The target was an SsuA/THI5-like domain-containing protein from Actinomycetaceae. Its site consisted mostly of loops and helices, with aromatic side chains set among polar and acidic ones.

Target sequence: MFLKRLALPTLALGALVLGGCSSPAGQEAQDPTGGSENTANQVTLGLTYIPNVQFAPAYVGVEEGFFASEGADVKIRHHGSDEGLFTALFAGEEQMVVATGDEMAIARSQGMDLVSVGQYYAKYPVVVIVKEDSDIKTFADLRGHKVGLPGEFGSNWYGLLSALAAHNMSVNDIELTSIGFTQLAALQAGEVDAVVGFTNNDTVQFELANVGVRELEMSPAGELPLIGANVVTTSKFASQNPELVKAVLEGLRQAKQLCVDDPDKAVEVTQGYDPNLSAPGATDAAKATLLATNKLFEKDGEVTMRQDLDTWAAMLDFLATQDGLLADDIKLDETVTNDFVK

The starting design was a helical minibinder of 93 residues: MERLEELMEELRELLEEIAEETGNEAIEVYSEFLGRVSGSPDYDIDTQVQFALSAYENAEEQALFNPRGYPFSDYEELEELMEELFEAYEEEQ

Modelled complex:
């Protein structure tokens, strides 16, 4: 029993396989006159380190022709593990990148010419997870309890701080425990009473392991005022190539819609990018992750690339309250735009 | 049984070395967690191995949208040892 559950999560152990990591180095036709039109329509879309079904819209957009039908020749590039999130974008090797709103805002505060042009996740993915039989029923019940998270960094940290603030609490109201990435094991072992994680990863891993858990309500308003994943480019690229940016965003919208409408197809497409999906049970686990991820693509029953500017403003205000996080002030109207969303 | 105990001891030693050499906070926390687990009378070797494998796998998944905490793919010896641990665990089931 436990081996079968562990074997399903163990497919992530091989998630370091370099599938889809090929640089398009051999794709460049060198003819400047004939090739310029193909090069002019080419967009390399940067994704983080490991091929995964959470990126299925990017793979589906390529393989189902949604980008091409809009006029963009999109190539997928997964970043190297030691590569900076925006390094290839500024080197001109990538034109657009999927990134978190917090990482994009931090980099922009350091002087990087970045703009968010579209939504990848409509909802922030961070949740607090407890055992199903826990006496912790509401977020406020966390008071005095051990709450584990990777550390005081990244989306888990910002999500926890924002949720505490939304409940008129602070870190002093809980026993904050740095657990690295041991969320599943630490909760099961009773090392902590609750963990901070992603609804489309950590909660799914508990489900696959047949461990009954509950997610706490993170905000009385229903959602945290934070931006999860978004589509980032440079202000220069967006101003010089507005039709390509529109094409990539509309292609992603159509691809997300297919992921929602036909998750089995989306998993099938992902198998061409993620070699770990060839293992027994891998496609069932990937489908569970995709079904949870699809809930992050939708808001009010709709798949849209349109960004919520009020949520962006609230996130920038929140990040500014975190000592030393933003290197300089950043302006909303220079950071995010819906000018390229249909 | 004895093989799993040997591999878990090797894992704890390797994690301590990596933590000392690099100062990687996620590796340090992982090492300390396994140290607490191994010292507990509540966890047999099969449970300790399951916790080790689960924590390693979750680190990879968390790194997709948490790049500042992405540590484990850079440690080739760790990856090799974790594969060996998984294979040994499967053989004993």
């Amino acid at each position: 029993m436990f081996l079968k559950r562990l074997a399903l999560p163990t497919l992530a152990l091989g998630a370091l396989v370099l599938g889809g990591c090929s640089s398009p180095a051999g794709q460049e036709a060198q003819d400047p006159t004939g090739g310029s039109e193909n090069t002019a329509n080419q967009v390399t879309l940067g994704l983080t380190y490991i091929p995964n079904v959470q990126f299925a819209p990017a793979y589906v957009g390529v393989e189902e022709g949604f980008f091409a039908s809009e006029g963009a020749d999109v190539k997928i590039r997964h970043h190297g593990s030691d590569e900076g999130l925006f390094t290839a974008l500024f080197a001109g090797e990538e034109q657009m990148v999927v990134a978190t709103g917090d990482e994009m805002a931090i980099a922009r505060s350091q002087g990087m010419d970045l703009v968010s042009v579209g939504q990848y996740y409509a909802k922030y993915p961070v949740v607090v997870i407890v055992k199903e039989d826990s006496d912790i029923k509401t977020f406020a019940d966390l008071r005095g309890h051990k709450v584990g998270l990777p550390g005081e960094f990244g989306s888990n940290w910002y999500g926890l701080l924002s949720a505490l603030a939304a409940h008129n609490m602070s870190v002093n109201d809980i026993e904050l425990t740095s657990i690295g990435f041991t969320q599943l094991a630490a909760l099961q072992a009773g090392e902590v009473d609750a963990v901070v994680g992603f609804t489309n990863n950590d909660t799914v891993q508990f489900e696959l392991a047949n461990v009954g858990v509950r997610e706490l309500e993170m905000s009385p308003a229903g959602e945290l005022p934070l931006i999860g994943a978004n589509v980032v480019t440079t202000s220069k690229f967006a101003s010089q190539n507005p039709e390509l940016v529109k094409a990539v965003l509309e292609g992603l919208r159509q691809a997300k819609q297919l992921c929602v409408d036909d998750p089995d197809k989306a998993v099938e497409v992902t198998q061409g990018y993620d070699p770990n999906l060839s293992a027994p049970g891998a496609t069932d686990a990937a489908k569970a992750t995709l079904l949870a991820t699809n809930k992050l693509f939708e808001k009010d029953g709709e798949v849209t690339m349109r960004q919520d500017l009020d949520t962006w403003a609230a996130m920038l205000d929140f990040l500014a309250t975190q000592d030393g996080l933003l290197a300089d002030d950043i302006k909303l109207d220079e950071t995010v735009t819906n000018d390229f969303v249909k | 049984m004895e093989r799993l105990e040997e591999l878990m001891e090797e894992l704890r030693e390797l994690l301590e070395e990596i933590a000392e050499e690099t100062g990687n906070e996620a590796i340090e926390v992982y090492s300390e967690f396994l140290g607490r687990v191994s010292g507990s009378p509540d966890y047999d070797i099969d449970t300790q191995v399951q916790f080790a494998l689960s924590a390693y796998e979750n680190a990879e998944e968390q790194a997709l949208f948490n790049p500042r905490g992405y540590p484990f793919s850079d440690y080739e010896e760790l990856e090799e040892l974790m594969e060996e641990l998984f294979e040994a665990y499967e053989e004993e089931q």

All structures and outcomes were computed, not measured, with each effect reflecting how a model rated the predicted interface. Mutated residues always belong to the binder, and the partners they touched to the target.

Trial 1 made V29E, E57G and D74G in the starting design. V29, in helix 2, had rested on target I179 and G180; E57, in helix 3, had grazed L6; and loop residue D74 had hydrogen-bonded to S81. The variant scored far below the start and was dropped. The model could not place it reliably, so the cause remained unclear.

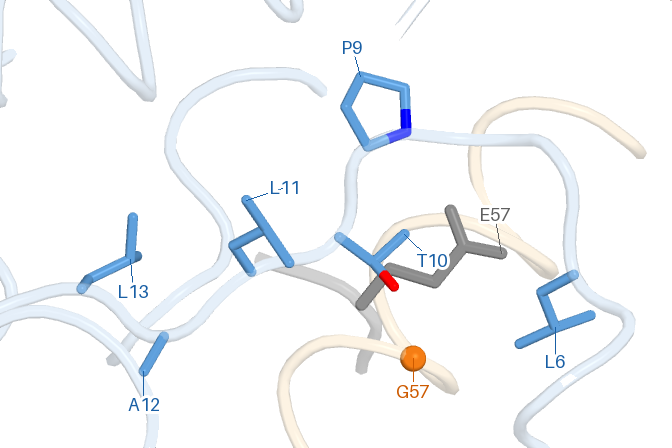
E57G near target L6, P9 and T10, with the old side chain gray, the new one orange and target residues blue. Each close-up shows one of several predicted models, with close polar atoms joined by dashes; the text follows the consensus of the predictions, so the two can differ.

Trial 2 combined Y30M, L64F and Y70R. L64, in helix 3, had touched target I50 and N52, its backbone bonding to T48, while Y30 and Y70 had brushed T182 and S81, respectively. Predicted binding was stronger, and this became the running best. In a shifted pose, F64 met target Q54, F55, Y120 and Y121, R70 lay against Y49 and S81, and M30 had no steady partner. Added aromatic packing may have helped, though no mutation was tested alone.

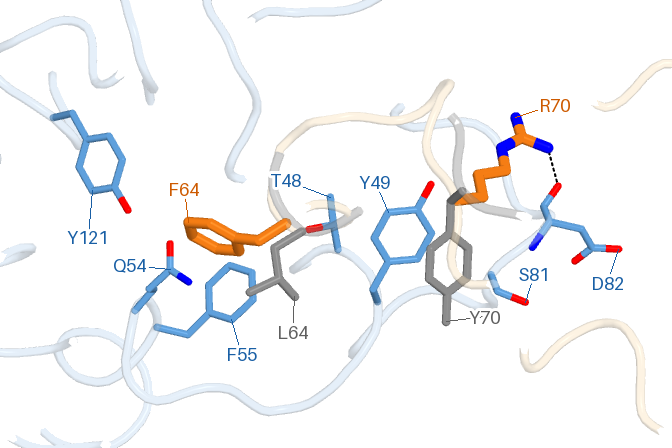
L64F and Y70R with target Y49, F55, S81 and Y121.

Trial 3 introduced F33N and F86E. F33, in helix 2, had covered target I179, T182 and E191; F86, in helix 4, had touched F2, L3, K4 and L6. Predicted binding was far weaker. No dependable pose emerged, perhaps because polar side chains could not replace the rings' hydrophobic packing.

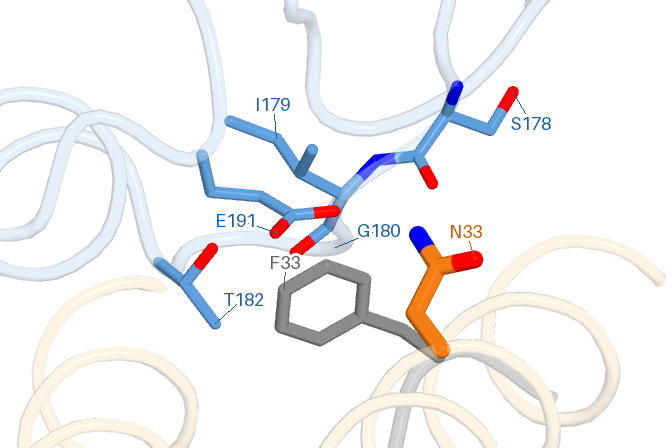
F33N beside target I179, T182 and E191.

Trial 4 paired N58T with R68Q. N58, in helix 3, had hydrogen-bonded to target Q183, N201, D202 and the F181 backbone, and loop residue R68 had leaned on F153. The pair scored below the running best. Q68 kept that contact, but T58, though still against target F181, bonded only to Q205. Threonine probably could not reproduce the network of an amide, which donates and accepts hydrogen bonds through separate atoms.

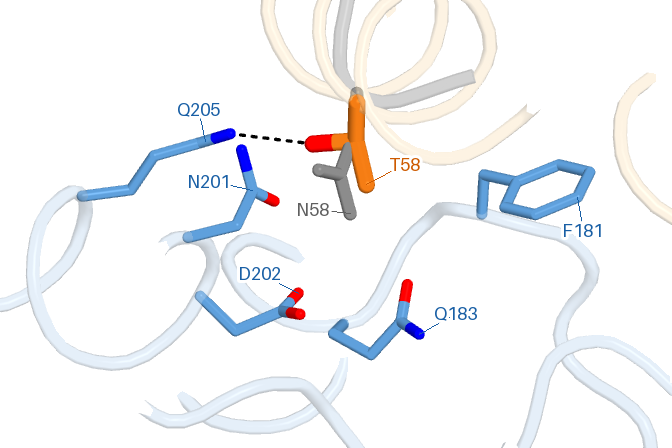
N58T among target F181, Q183, N201, D202 and Q205.

Trial 5 changed helix 3 with N58S, Q62Y and F65Y. Alongside the N58 network, binder Q62 had bonded to target N156 and D202, and F65 had touched T100, Y121 and A229. By the model, this variant was much less likely to bind. Its placement was uncertain; lost amide bonds or crowding by the tyrosines could have been responsible.

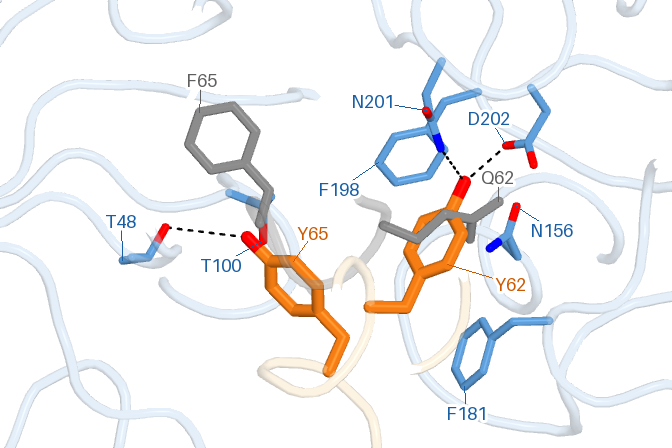
Q62Y and F65Y with target T100, N156, F198 and D202.

Trial 6 made A55G and E61N, also in helix 3. A55 had sat against target F181 and T182, and E61 had hydrogen-bonded to N52. The design scored above the running best and replaced it. G55 only skimmed its old partners, and N61 grazed target Q54, N201 and Q205, so the contacts did not explain the gain.

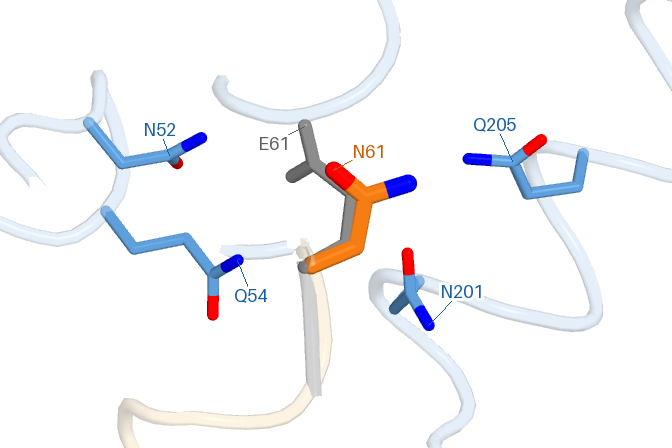
E61N near target N52, Q54, N201 and Q205.

Trial 7 brought in F65E and R68E. F65 had packed against target T100, Y121 and F198, and R68 against F153. Predicted binding strengthened, and both were carried forward. The pose shifted: E65 lay against target G154, F181 and F198 and hydrogen-bonded to the backbones and side chains of S155 and N156, while E68 had no lasting contact. Backbone NH groups near the start of a helix suit a carboxylate, a plausible reason for the pair's gain.

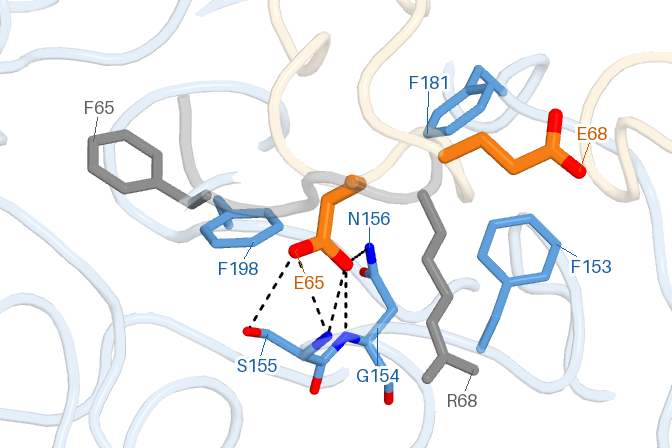
F65E and R68E with target F153, S155, N156 and F198.

Trial 8 reversed charges with E65R and R70E. E65 had held target S155 and N156, and R70 had touched D82. The model rated the variant less likely to bind. R65 moved to target F198, N200 and N201, while E70 hardly reached S81 and D82. Losing the carboxylate's bonds, or putting an acid near target D82, may have been the cost.

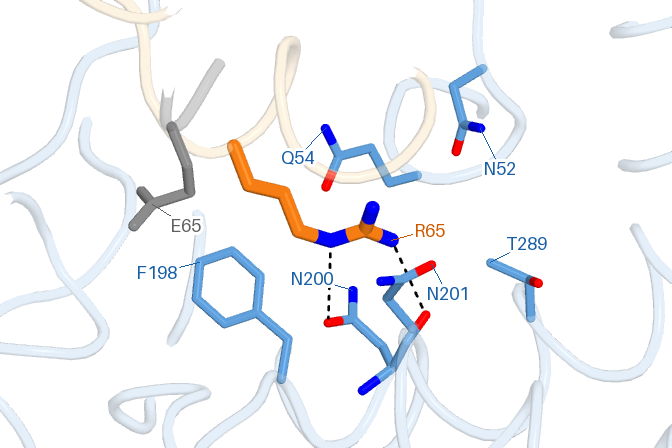
E65R beside target F198, N200 and N201.

Trial 9 made A59V and A63K in helix 3, where the alanines had touched target F181 and Y49, respectively. The result scored far below the running best. V59 stayed on F181, but K63 bonded to target T48, Y49 and I50 in a shifted pose, and binder Q62 lost its bonds to N156 and D202. The added bulk probably displaced the helix.

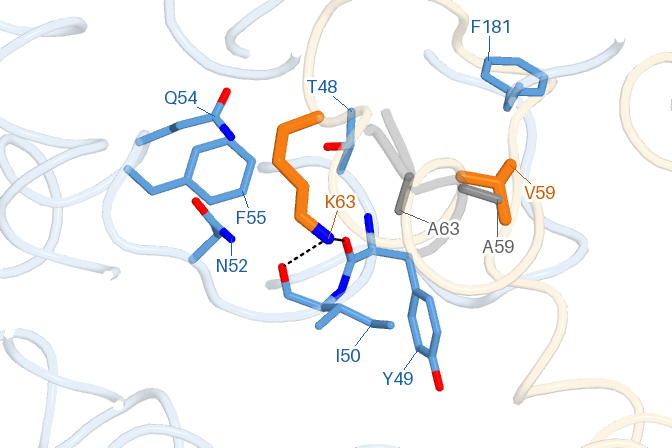
A63K and A59V with target T48, Y49, I50 and F181.

Trial 10 altered loop positions with N66V and D74T. N66 had rested on target F181, and D74 had bonded to S81. Predicted binding was about the same, and the running best stayed. V66 brushed target Y49, and T74 touched S81 without the bond, suggesting that the old contacts were dispensable. Binder Q62 also lost its bond to target N156, so that loss alone need not be costly.

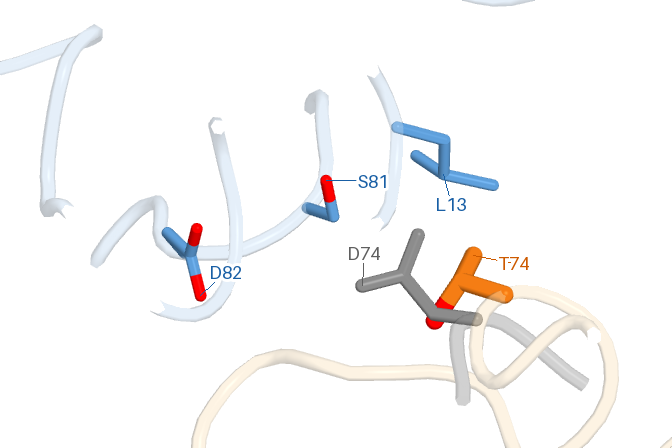
D74T near target S81 and D82.

Trial 11 combined N58Y, E79F and E83W. N58 had held its polar network; in helix 4, E79 had touched target L18 and E83 had lacked a steady partner. Predicted binding was much weaker. F79 and W83 reached target T10 and A7, but Y58 kept only the hydrogen bond to D202, and the pose moved. The ring was possibly too large for the asparagine's niche.

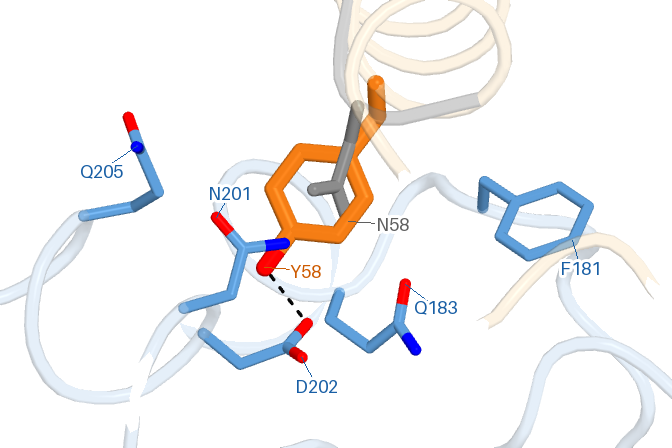
N58Y among target F181, D202 and Q205.

Trial 12 paired N58Q with A63G, lengthening the amide that had bridged target F181, Q183, N201 and D202 and removing the methyl that had touched Y49. This design was far less likely to bind, by the model. Q58 bonded only to the target's Q183 backbone, and G63 made little contact. An extra methylene may have spoiled the geometry, although glycine could also have loosened the helix.

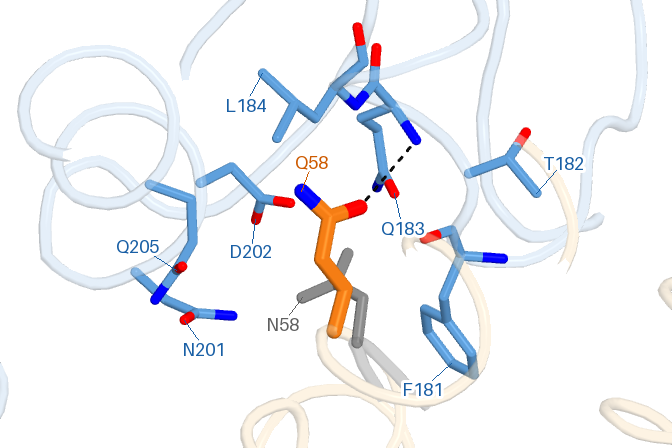
N58Q with target F181, Q183, N201 and D202.

Trial 13 made M30A and N58H. In the running best, M30 had touched target T182, beside the residues bonded by N58. The variant scored far lower. A30 lost steady contact, and H58 stayed on target F181 but bonded only to D202, again suggesting that the full network mattered.

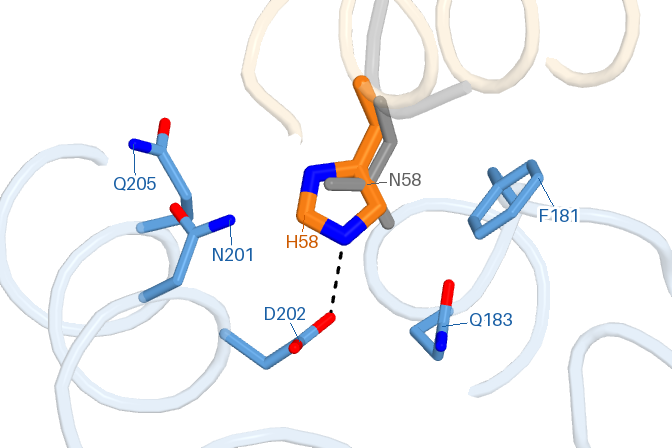
N58H beside target F181, Q183 and D202.

Trial 14 introduced V29H and E79H, whose predecessors had touched target S178 and L18, respectively. Predicted binding weakened sharply. H29 touched target S178 and I179, while H79 met P9 and bonded to T10. The pose shifted and binder F33 and R36 changed partners, so histidine may have unsettled helix 2.

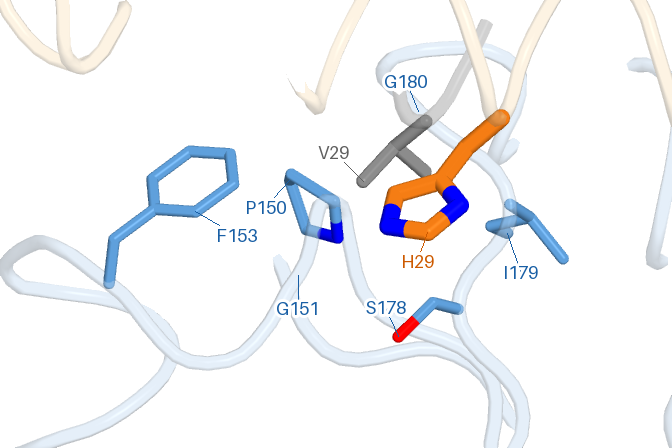
V29H near target F153, S178 and I179.

The best design overall came from trial 7 and scored far above the start. It carried Y30M, A55G, E61N, L64F, F65E, R68E and Y70R.

Final sequence: MERLEELMEELRELLEEIAEETGNEAIEVMSEFLGRVSGSPDYDIDTQVQFALSGYENAENQAFENPEGRPFSDYEELEELMEELFEAYEEEQ

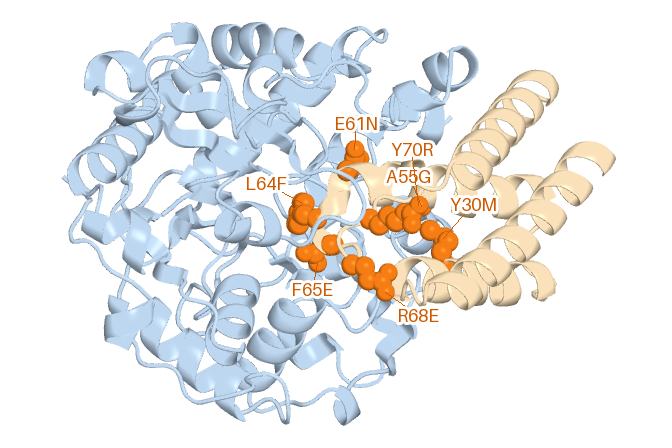
The final complex, with the target pale blue, the binder pale orange and side chains that differ from the start as orange spheres.

The predictions favored a binder whose helix 3 lay against target F181 and F198 and satisfied the polar groups around them. That meant asparagine at binder position 58 for target Q183, N201 and D202, glutamine at 62 for N156 and D202, and glutamate at 65 for S155 and N156. The favored binder also had small residues at 55, 59 and 63, phenylalanine at 33, 64 and 86, and valine at 29. Because mutations always came in groups, each preference remained an inference. The predictions most consistently disfavored replacing binder N58, and also went against bulk at 59 and 63, polar replacements at 29, 33 and 86, and reversing the charges of E65 and R70.